# Nanobody substitutions against a type VI secretion protein

The target is a type VI secretion protein from Pseudomonadota.

Target sequence: MRNGYLAGLFCCLALGLGGCSSLGFGPSVKLQAATLDVVSMANDDTPLAVDFVAVKDPELHKLLLGLPAAKWFEQREQLQRDYPEGIKVWGLELVPGQHLETEDVPIRGESAAGLLVYASYAGPGMHRLSLDTRKKVWLRFESKNMRLMEP

Starting nanobody, numbered sequentially along the chain: DVQLVESGGGLVQAGGSLRVSCAASGRGFDSYNFGWFRQAPGKEREFVAAISNKGLRKYYADSVKGRFTISRDSAKNTVYLQMNSLKPEDTAVYYCAAVLGKDSRYLYLIRIYSYWGQGTQVTVSS

Predicted starting complex, target first:
């Protein structure tokens, strides 16, 4: 009856030795559903490209965290060629006034140290969010930026 | 090819609820994406809601989000629009529309739809 506690203790101690235990239970994209709201007249009433980016390698994830959306959209084809196993992209085109509810999440289950979202606003700003391990997200694409909303 | 017949329209007081149905006859119900559109007197027909052929994508006009729910039932070859918290501004003829295809990215665009029903009148009194 105490085998579960003992196994749990050994796992905790093993984790303290440098992360080798993650090979069997590596992080992955948990996202199963998204609600995507685009306000009227968003992005000067122009469509938005929106990329959800699953990043396998923690060092690459840190690099992309420093990358504004403008640079991501400029460089995404080359980045995907340079890291073909390290970057998986789910791209959407959203229009002002659109409300989309989707359970069609093509990157679900992909190996990932992080999940980012970039939006192609024309105006200044990073236009990037770091999503955590949420199973469902609600993003609102406001006039000049996007926000992660609470349920 | 598919034929579409809407039903379930009627008169309802503001704040009330109504469910309209779209019965699809013919082959291949599961291969169609469906949309609901509406037209008030003197206005252009406008998008209300859409559902993809697998039911995994649902689109709503901003004016109805949170109040209307689109669904489909493959066993009955029927698409539903549940309309809650109805307002006088929802008064219109409601049309069901369908289009074949694998691409569900543009279901809010009226021009992609190949098949249309005759419509059902929904009237919301104040």
């Amino acid at each position: 009856m105490r085998n579960g506690y003992l196994a749990g203790l050994f796992c905790c101690l093993a984790l303290g030795l440098g992360g080798c235990s993650s090979l069997g239970f590596g992080p992955s994209v948990k996202l199963q559903a998204a609600t995507l709201d685009v306000v009227s007249m968003a992005n000067d009433d122009t469509p938005l490209a929106v990329d959800f980016v699953a990043v396998k390698d923690p060092e690459l994830h840190k690099l992309l965290l420093g990358l504004p959306a403008a640079k991501w959209f400029e460089q995404r084809e080359q980045l995907q060629r340079d890291y073909p196993e390290g970057i998986k992209v789910w791209g959407l085109e959203l229009v002002p006034g659109q409300h989309l509810e989707t359970e069609d999440v093509p990157i679900r289950g992909e190996s990932a140290a992080g999940l980012l979202v970039y939006a192609s606003y024309a105006g200044p700003g990073m236009h990037r969010l770091s999503l955590d391990t949420r199973k469902k997200v609600w993003l609102r694409f406001e006039s000049k930026n996007m926000r992660l909303m609470e349920p | 090819d598919v034929q579409l017949v809407e039903s379930g329209g009627g008169l309802v007081q503001a704040g009330g609820s109504l469910r309209v149905s779209c019965a699809a006859s013919g082959r291949g119900f599961d291969s169609y994406n469906f949309g609901w559109f509406r037209q008030a007197p003197g206005k252009e027909r406008e998008f209300v809601a859409a559902i993809s052929n697998k039911g995994l994508r649902k689109y709503y006009a901003d004016s109805v989000k949170g109040r209307f729910t689109i669904s489909r039932d493959s066993a009955k070859n029927t698409v539903y629009l549940q309309m809650n918290s109805l307002k006088p501004e929802d008064t219109a003829v409601y049309y069901c529309a369908a289009v074949l295809g694998k691409d569900s990215r543009y279901l809010y665009l009226i021009r992609i739809y190949s098949y249309w029903g005759q419509g059902t009148q929904v009237t919301v009194s104040s």

All structures and binding outcomes here are computed predictions, and none comes from an experiment.

## CDR2 and the target strand

The first step combines K58R and Y59R in CDR2 with R105K in CDR3, and this binder is predicted to bind far less avidly than the starting design, our baseline. In the baseline, binder Lys58 pairs backbone to backbone with target Glu101, binder Tyr59 rests on target Leu100, and binder Arg105 has no lasting contact. The variant cannot be placed reliably on the target, and no single substitution can be blamed.

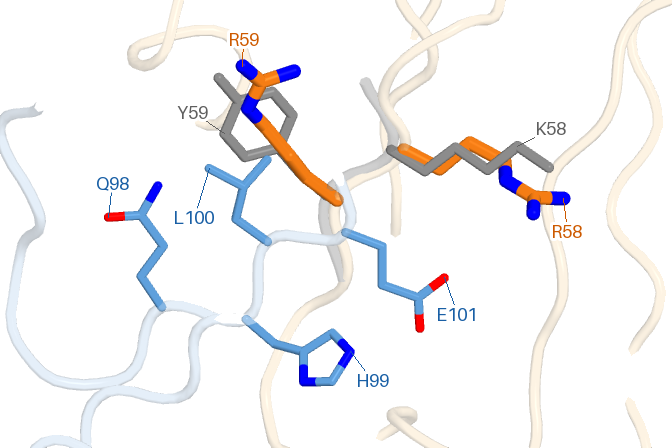
Y59R and K58R overlaid on the baseline pose near target Gln98 to Glu101, with old side chains gray, new ones orange and target residues blue. In every panel, a dashed line is a polar contact in that particular model; only those that persist from model to model count as bonds in the text.

With L56F, R57G and K58T, predicted affinity drops steeply. Binder Leu56 normally makes a main-chain hydrogen bond with target Glu103 and leans on target Asp104, the salt-bridge partner of binder Arg57. Glycine removes that charge and may loosen the backbone, and no dependable binding mode emerges.

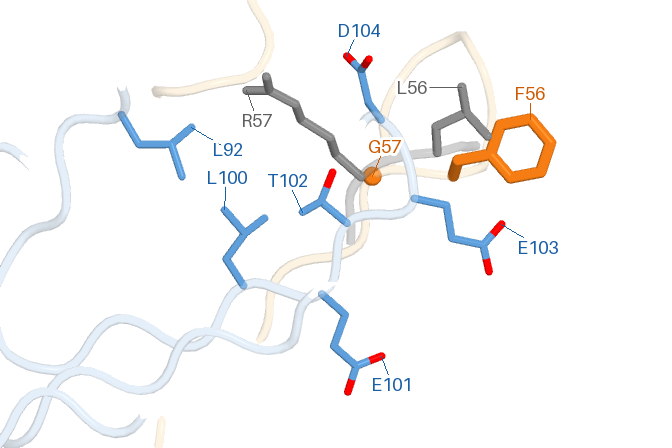
L56F and R57G overlaid on the baseline pose, beside target Leu92 and Leu100 to Asp104.

Given L56Y, R57M and Y106P, the variant is expected to fall far short of the baseline. It alters the binder residues facing target Asp104 and puts proline in CDR3, where Tyr106 only grazes target Glu93. Its position on the target is too uncertain to read new contacts.

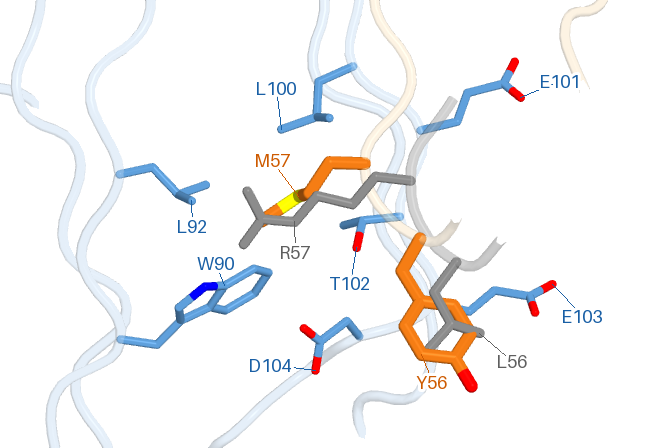
L56Y and R57M with target Trp90, Leu92 and Leu100 to Asp104.

Once L56S, K58R and Y108R are introduced, the nanobody becomes a much weaker predicted binder. Serine offers less packing surface than leucine, and arginine puts a charge where binder Tyr108 lies against hydrophobic target Val95. Either could hurt, but there is no trustworthy complex to check.

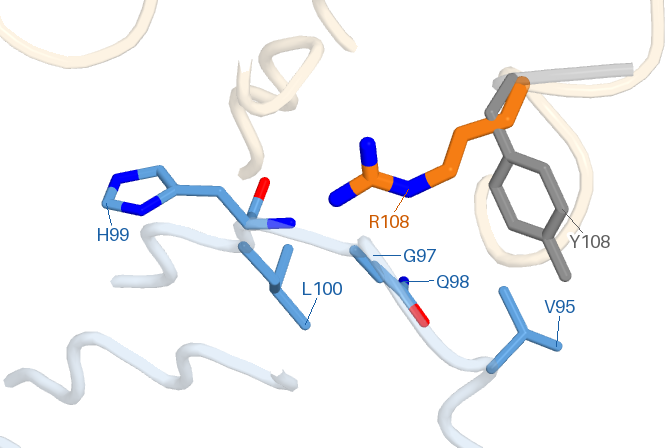
Y108R overlaid on the baseline pose, near target Val95 and Gly97 to Leu100.

L56F on its own greatly weakens the modelled interaction. Binder Leu56 sits against target Glu103 and Asp104, whereas the phenylalanine variant finds no settled position. Both side chains are hydrophobic, so I suspect the ring's shape or bulk suits this spot poorly.

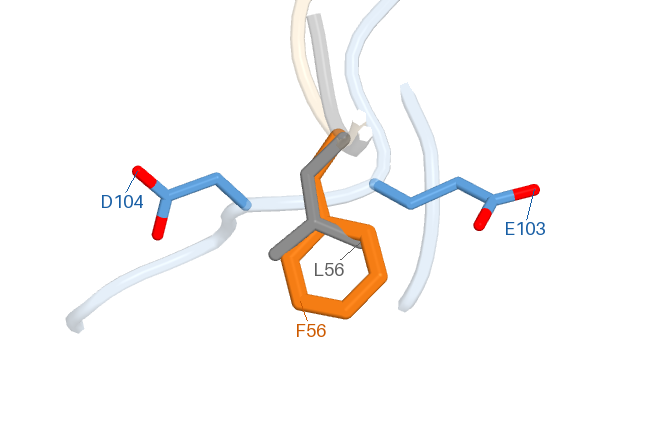
L56F beside target Glu103 and Asp104.

Relative to the baseline, K58S makes a far poorer predicted binder. Binder Lys58 bonds to target Glu101 through its backbone, which serine could also do, yet the complex becomes ill defined. Lysine may help by favoring an extended chain or by keeping a positive charge near the glutamate.

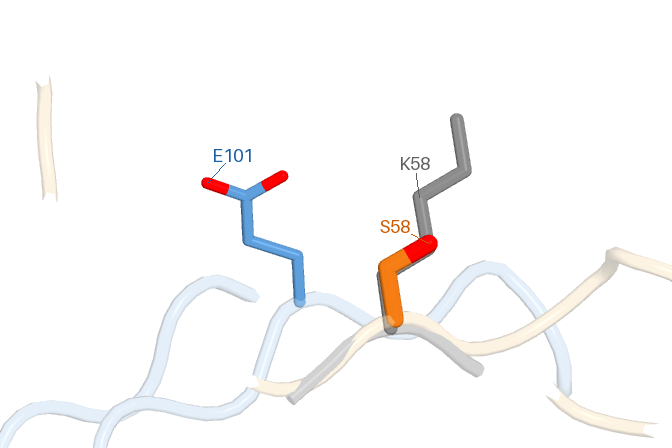
K58S overlaid on the baseline pose at target Glu101.

## Around target Leu100 and Glu103

The binder with R57M, Y59R and R105K is predicted to bind far more avidly and becomes the baseline. Binder Met57 gives up arginine's salt bridge to target Asp104 and lies on target Leu100 and Thr102, a good setting for a flexible nonpolar chain. Binder Arg59 trades tyrosine's packing on target Leu100 for hydrogen bonds to target Gln98 and the Glu93 backbone. Binder Lys105 now lies against target Leu92 and Glu93.

The framework adjusts too: binder Phe47 meets target Gln98, binder Asp62 hydrogen-bonds to target Ser40 and touches Gly97, and binder Lys65 loses its salt bridge to target Asp37. Credit belongs to the whole set. Each substitution has already appeared in a losing combination, which suggests that its companions there were the problem, or that these three need one another.

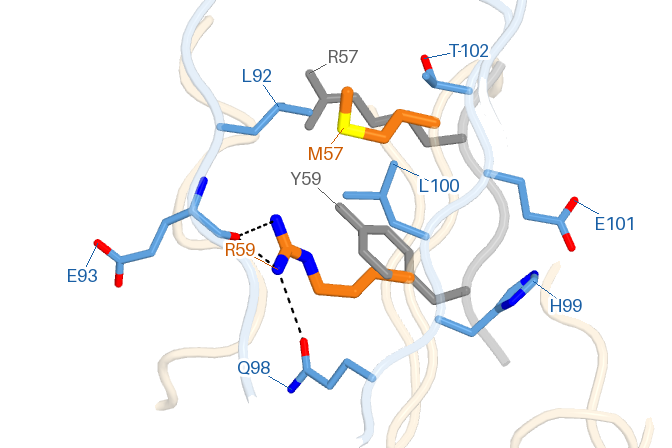
Y59R and R57M with target Leu92, Glu93 and Gln98 to Thr102.

Adding L56Y sharply lowers predicted affinity. Binder Tyr56 keeps the main-chain pairing with target Glu103 and the packing on Glu103 and Asp104, but lacks the backbone hydrogen bond that leucine makes to target Thr102 in this baseline. As with phenylalanine, a ring seems to fit poorly, perhaps by displacing the backbone.

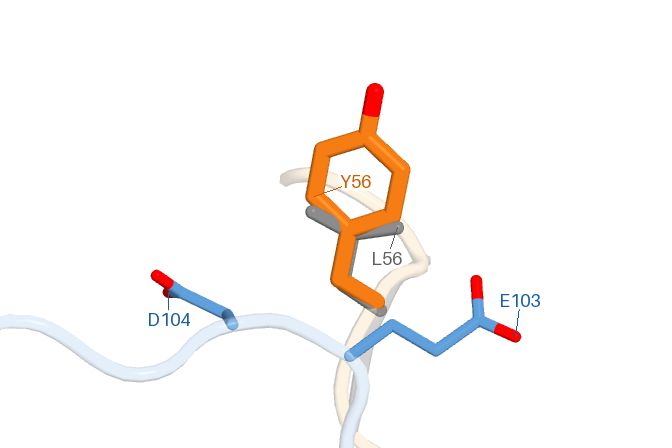
L56Y beside target Glu103 and Asp104.

## CDR3 away from the contact surface

Given I110Q, the variant is expected to surpass the baseline, and the substitution is carried forward. Neither isoleucine nor glutamine at this CDR3 position touches the target consistently, so the contacts do not explain the gain.

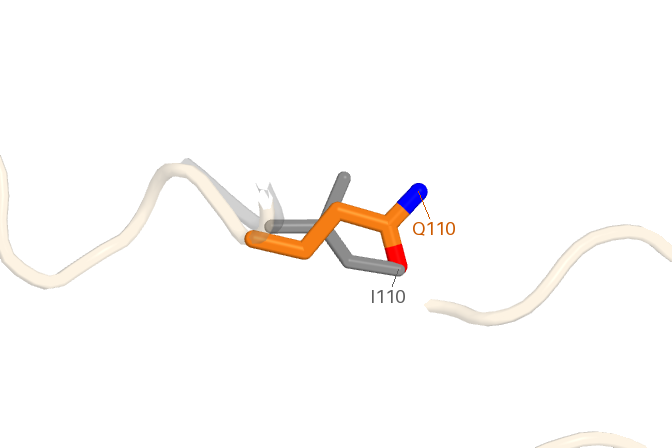
I110Q, with no target residue near enough to draw.

## The loops facing target Glu93 to Asp104

Once L56W, M57F and K58R are introduced, predicted binding becomes much weaker. Bulky rings replace binder Leu56, beside target Glu103, and binder Met57, over target Leu100 and Thr102, and no convincing complex results. This fits the earlier trouble with aromatics at 56, although the substitutions cannot be separated.

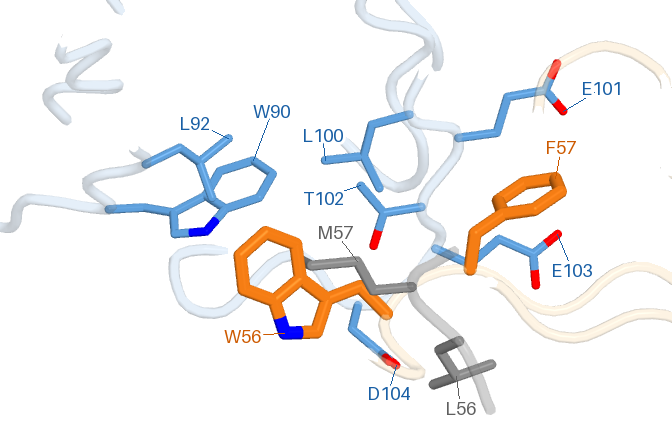
L56W and M57F with target Trp90, Leu92 and Leu100 to Asp104.

The combination K58Y, Y106R and Y108L greatly weakens the computed interaction. In the baseline, binder Tyr106 rests on target Glu93, while binder Tyr108 hydrogen-bonds to that glutamate and covers target Val95. Leucine cannot supply that bond, but binder Lys58 is gone as well, and the variant's placement is unresolved.

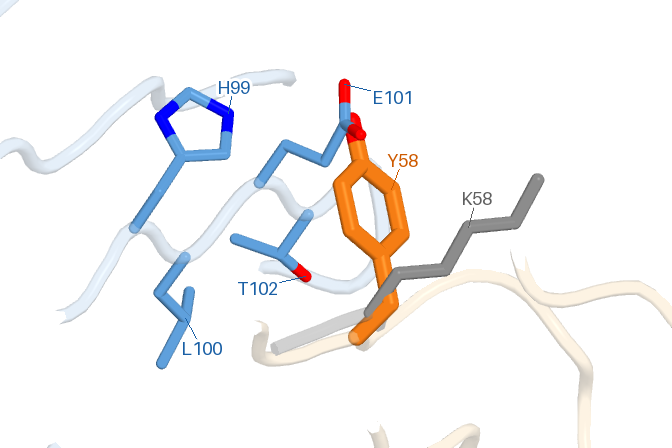
K58Y overlaid on the baseline pose, along target His99 to Thr102.

Relative to the baseline, K58F alone gives a far poorer predicted binder. The backbone pairing with target Glu101 disappears, and binder Phe58 merely brushes target Leu100 and Glu101. Together with K58S, this suggests that a side chain can matter greatly even where the visible bond belongs to the main chain.

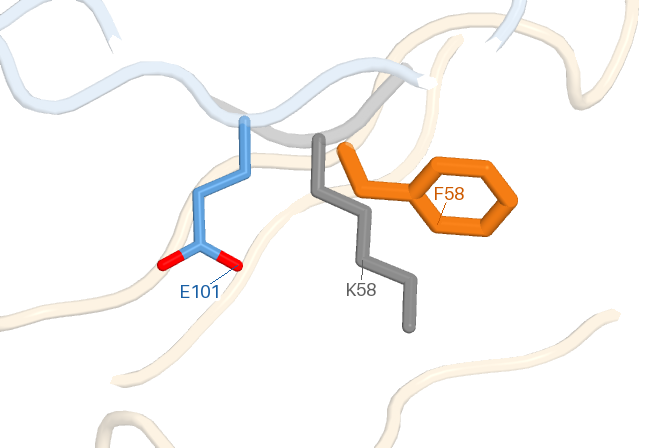
K58F beside target Glu101.

The binder with K105Q, Y106N and Y108Q is expected to bind far less avidly than the baseline. The original CDR3 residues together cover target Leu92, Glu93 and Val95. Amides remove both the charge and the aromatic surface, which may be why the variant has no well-defined seat.

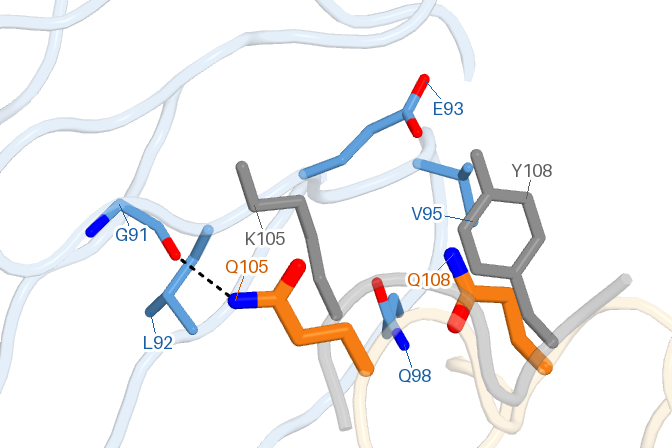
Y108Q and K105Q with target Gly91 to Glu93, Val95 and Gln98.

With K54F, K105V and Y106W, predicted affinity falls heavily. Binder Lys54 just reaches target Asp104, and binder Lys105 and Tyr106 lie against target Glu93. Removing lysines near acidic residues is a plausible cost, though the variant yields no reliable contacts to confirm it.

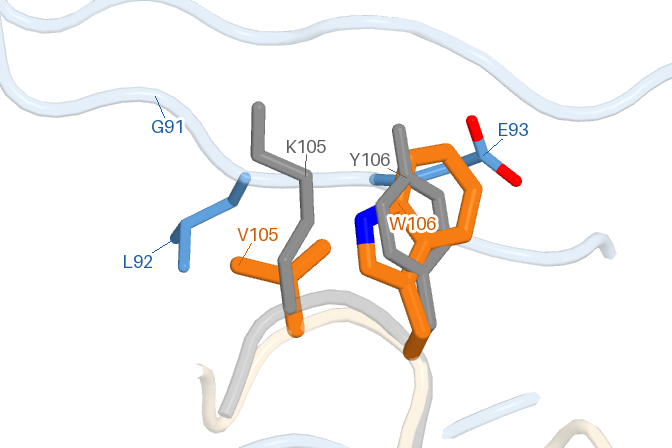
K105V and Y106W overlaid on the baseline pose, by target Gly91 to Glu93.

Given L56R, Y106S and Y108F, the variant is expected to fall short of the baseline. Binder Arg56 keeps leucine's contacts with target Glu103 and Asp104 but loses the bond to Thr102. Binder Phe108 still covers target Glu93 and Val95, though without a hydroxyl it cannot hydrogen-bond to the glutamate. Binder Ser106 now makes such a bond in place of tyrosine's packing, and binder Phe47 leaves target Gln98. Retaining a ring at 108 may help the interface survive.

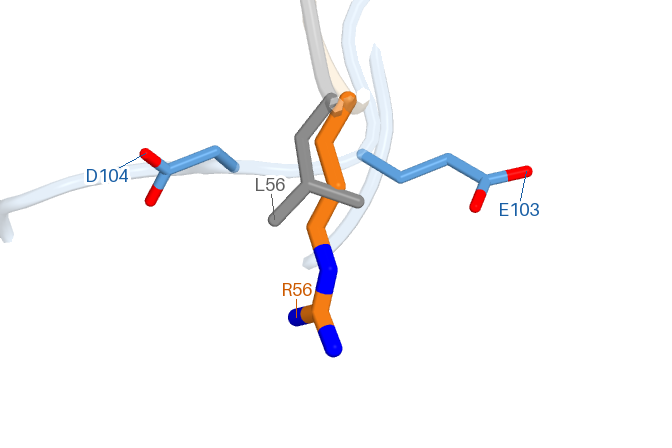
L56R beside target Glu103 and Asp104.

Once L56F, R59K and Y106E are introduced, the nanobody is a far weaker predicted binder. Its placement is uncertain, but each change is suspect. L56F has already fared badly alone, lysine lacks the guanidinium with which binder Arg59 could span target Glu93 and Gln98, and binder Glu106 would bring a like charge up to target Glu93.

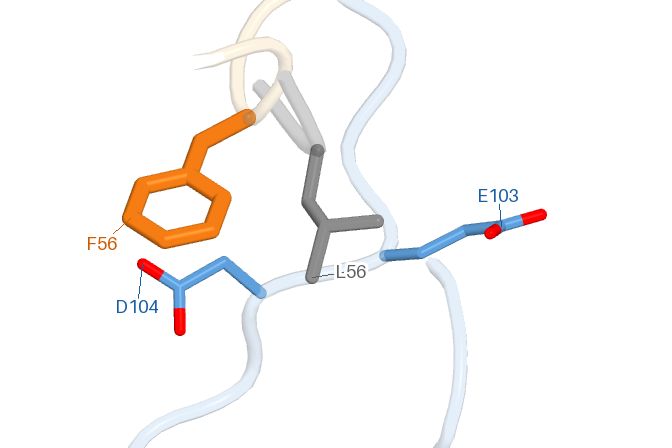
L56F with target Glu103 and Asp104.

Together, R59K, Y106W and Y108T greatly weaken the modelled interaction. All three replace binder residues that contact target Glu93, and threonine is probably too short to reach across Glu93 and Val95 as tyrosine does. No credible arrangement emerges to test that reading.

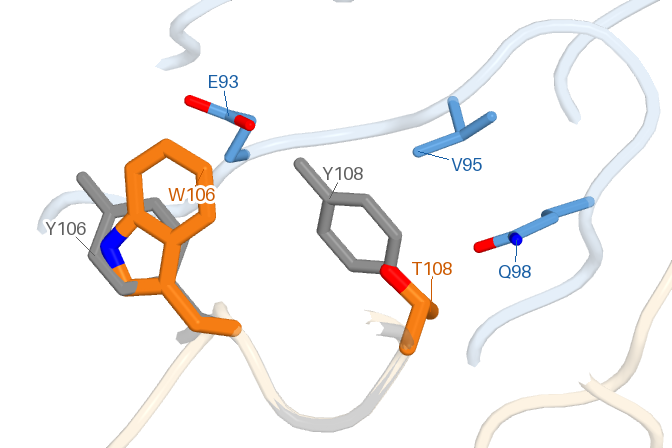
Y106W and Y108T overlaid on the baseline pose, near target Glu93, Val95 and Gln98.

Relative to the baseline, S104N, Y106A and Y113F make a better predicted binder, and all are kept. Binder Ala106 still touches target Glu93, so the ring there appears dispensable. Binder Asn104 grazes target Leu92, where serine had no steady contact, and position 113 stays out of lasting contact.

Elsewhere, binder Lys54 gains a salt bridge to target Asp104, binder Met57 reaches target Leu92, and binder Arg59 settles on target Leu100. Binder Phe47 and Lys105 lose their packing on target Gln98 and Glu93, respectively. The gain may reflect a reseating of the interface, and no substitution is isolated as its cause.

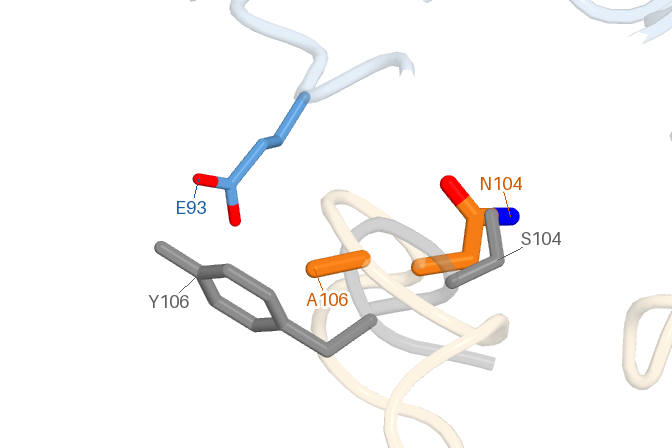
Y106A and S104N beside target Glu93.

## The whole interface

The best design carries R57M, Y59R, S104N, R105K, Y106A, I110Q and Y113F. It is predicted to bind far better than the start, with a confidently modelled interface.

Final sequence: DVQLVESGGGLVQAGGSLRVSCAASGRGFDSYNFGWFRQAPGKEREFVAAISNKGLMKRYADSVKGRFTISRDSAKNTVYLQMNSLKPEDTAVYYCAAVLGKDNKALYLQRIFSYWGQGTQVTVSS

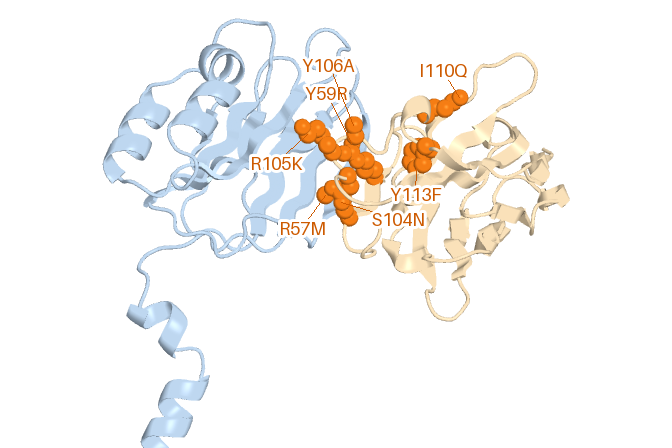
The final complex, with the target pale blue, the binder pale orange and side chains that differ from the start as orange spheres.

The predictions favor a binder that pairs its backbone with the target's, through binder Leu56, Lys58 and Tyr60 against target Glu103, Glu101 and His99. Around that pairing, they favor a flexible nonpolar Met57 over target Leu92, Leu100 and Thr102, a long hydrogen-bond donor in Arg59 reaching target Glu93 and Gln98, and Lys105 running along target Gly91 to Glu93. Those three binder residues are supported as a set.

Binder Tyr108 supplies a ring for target Val95 and a hydroxyl for target Glu93, while a small residue suffices at 106. At the margins, binder Lys54 pairs with target Asp104, and framework Asp62 and Lys65 hydrogen-bond to target Ser40 and the Gly97 backbone.

The clearest things to avoid are aromatics at binder position 56 and replacement of Lys58, since single substitutions at both are predicted to cost a great deal. The predictions also favor leaving binder Arg59, Lys105 and Tyr108 in place, though that evidence comes only from combined changes.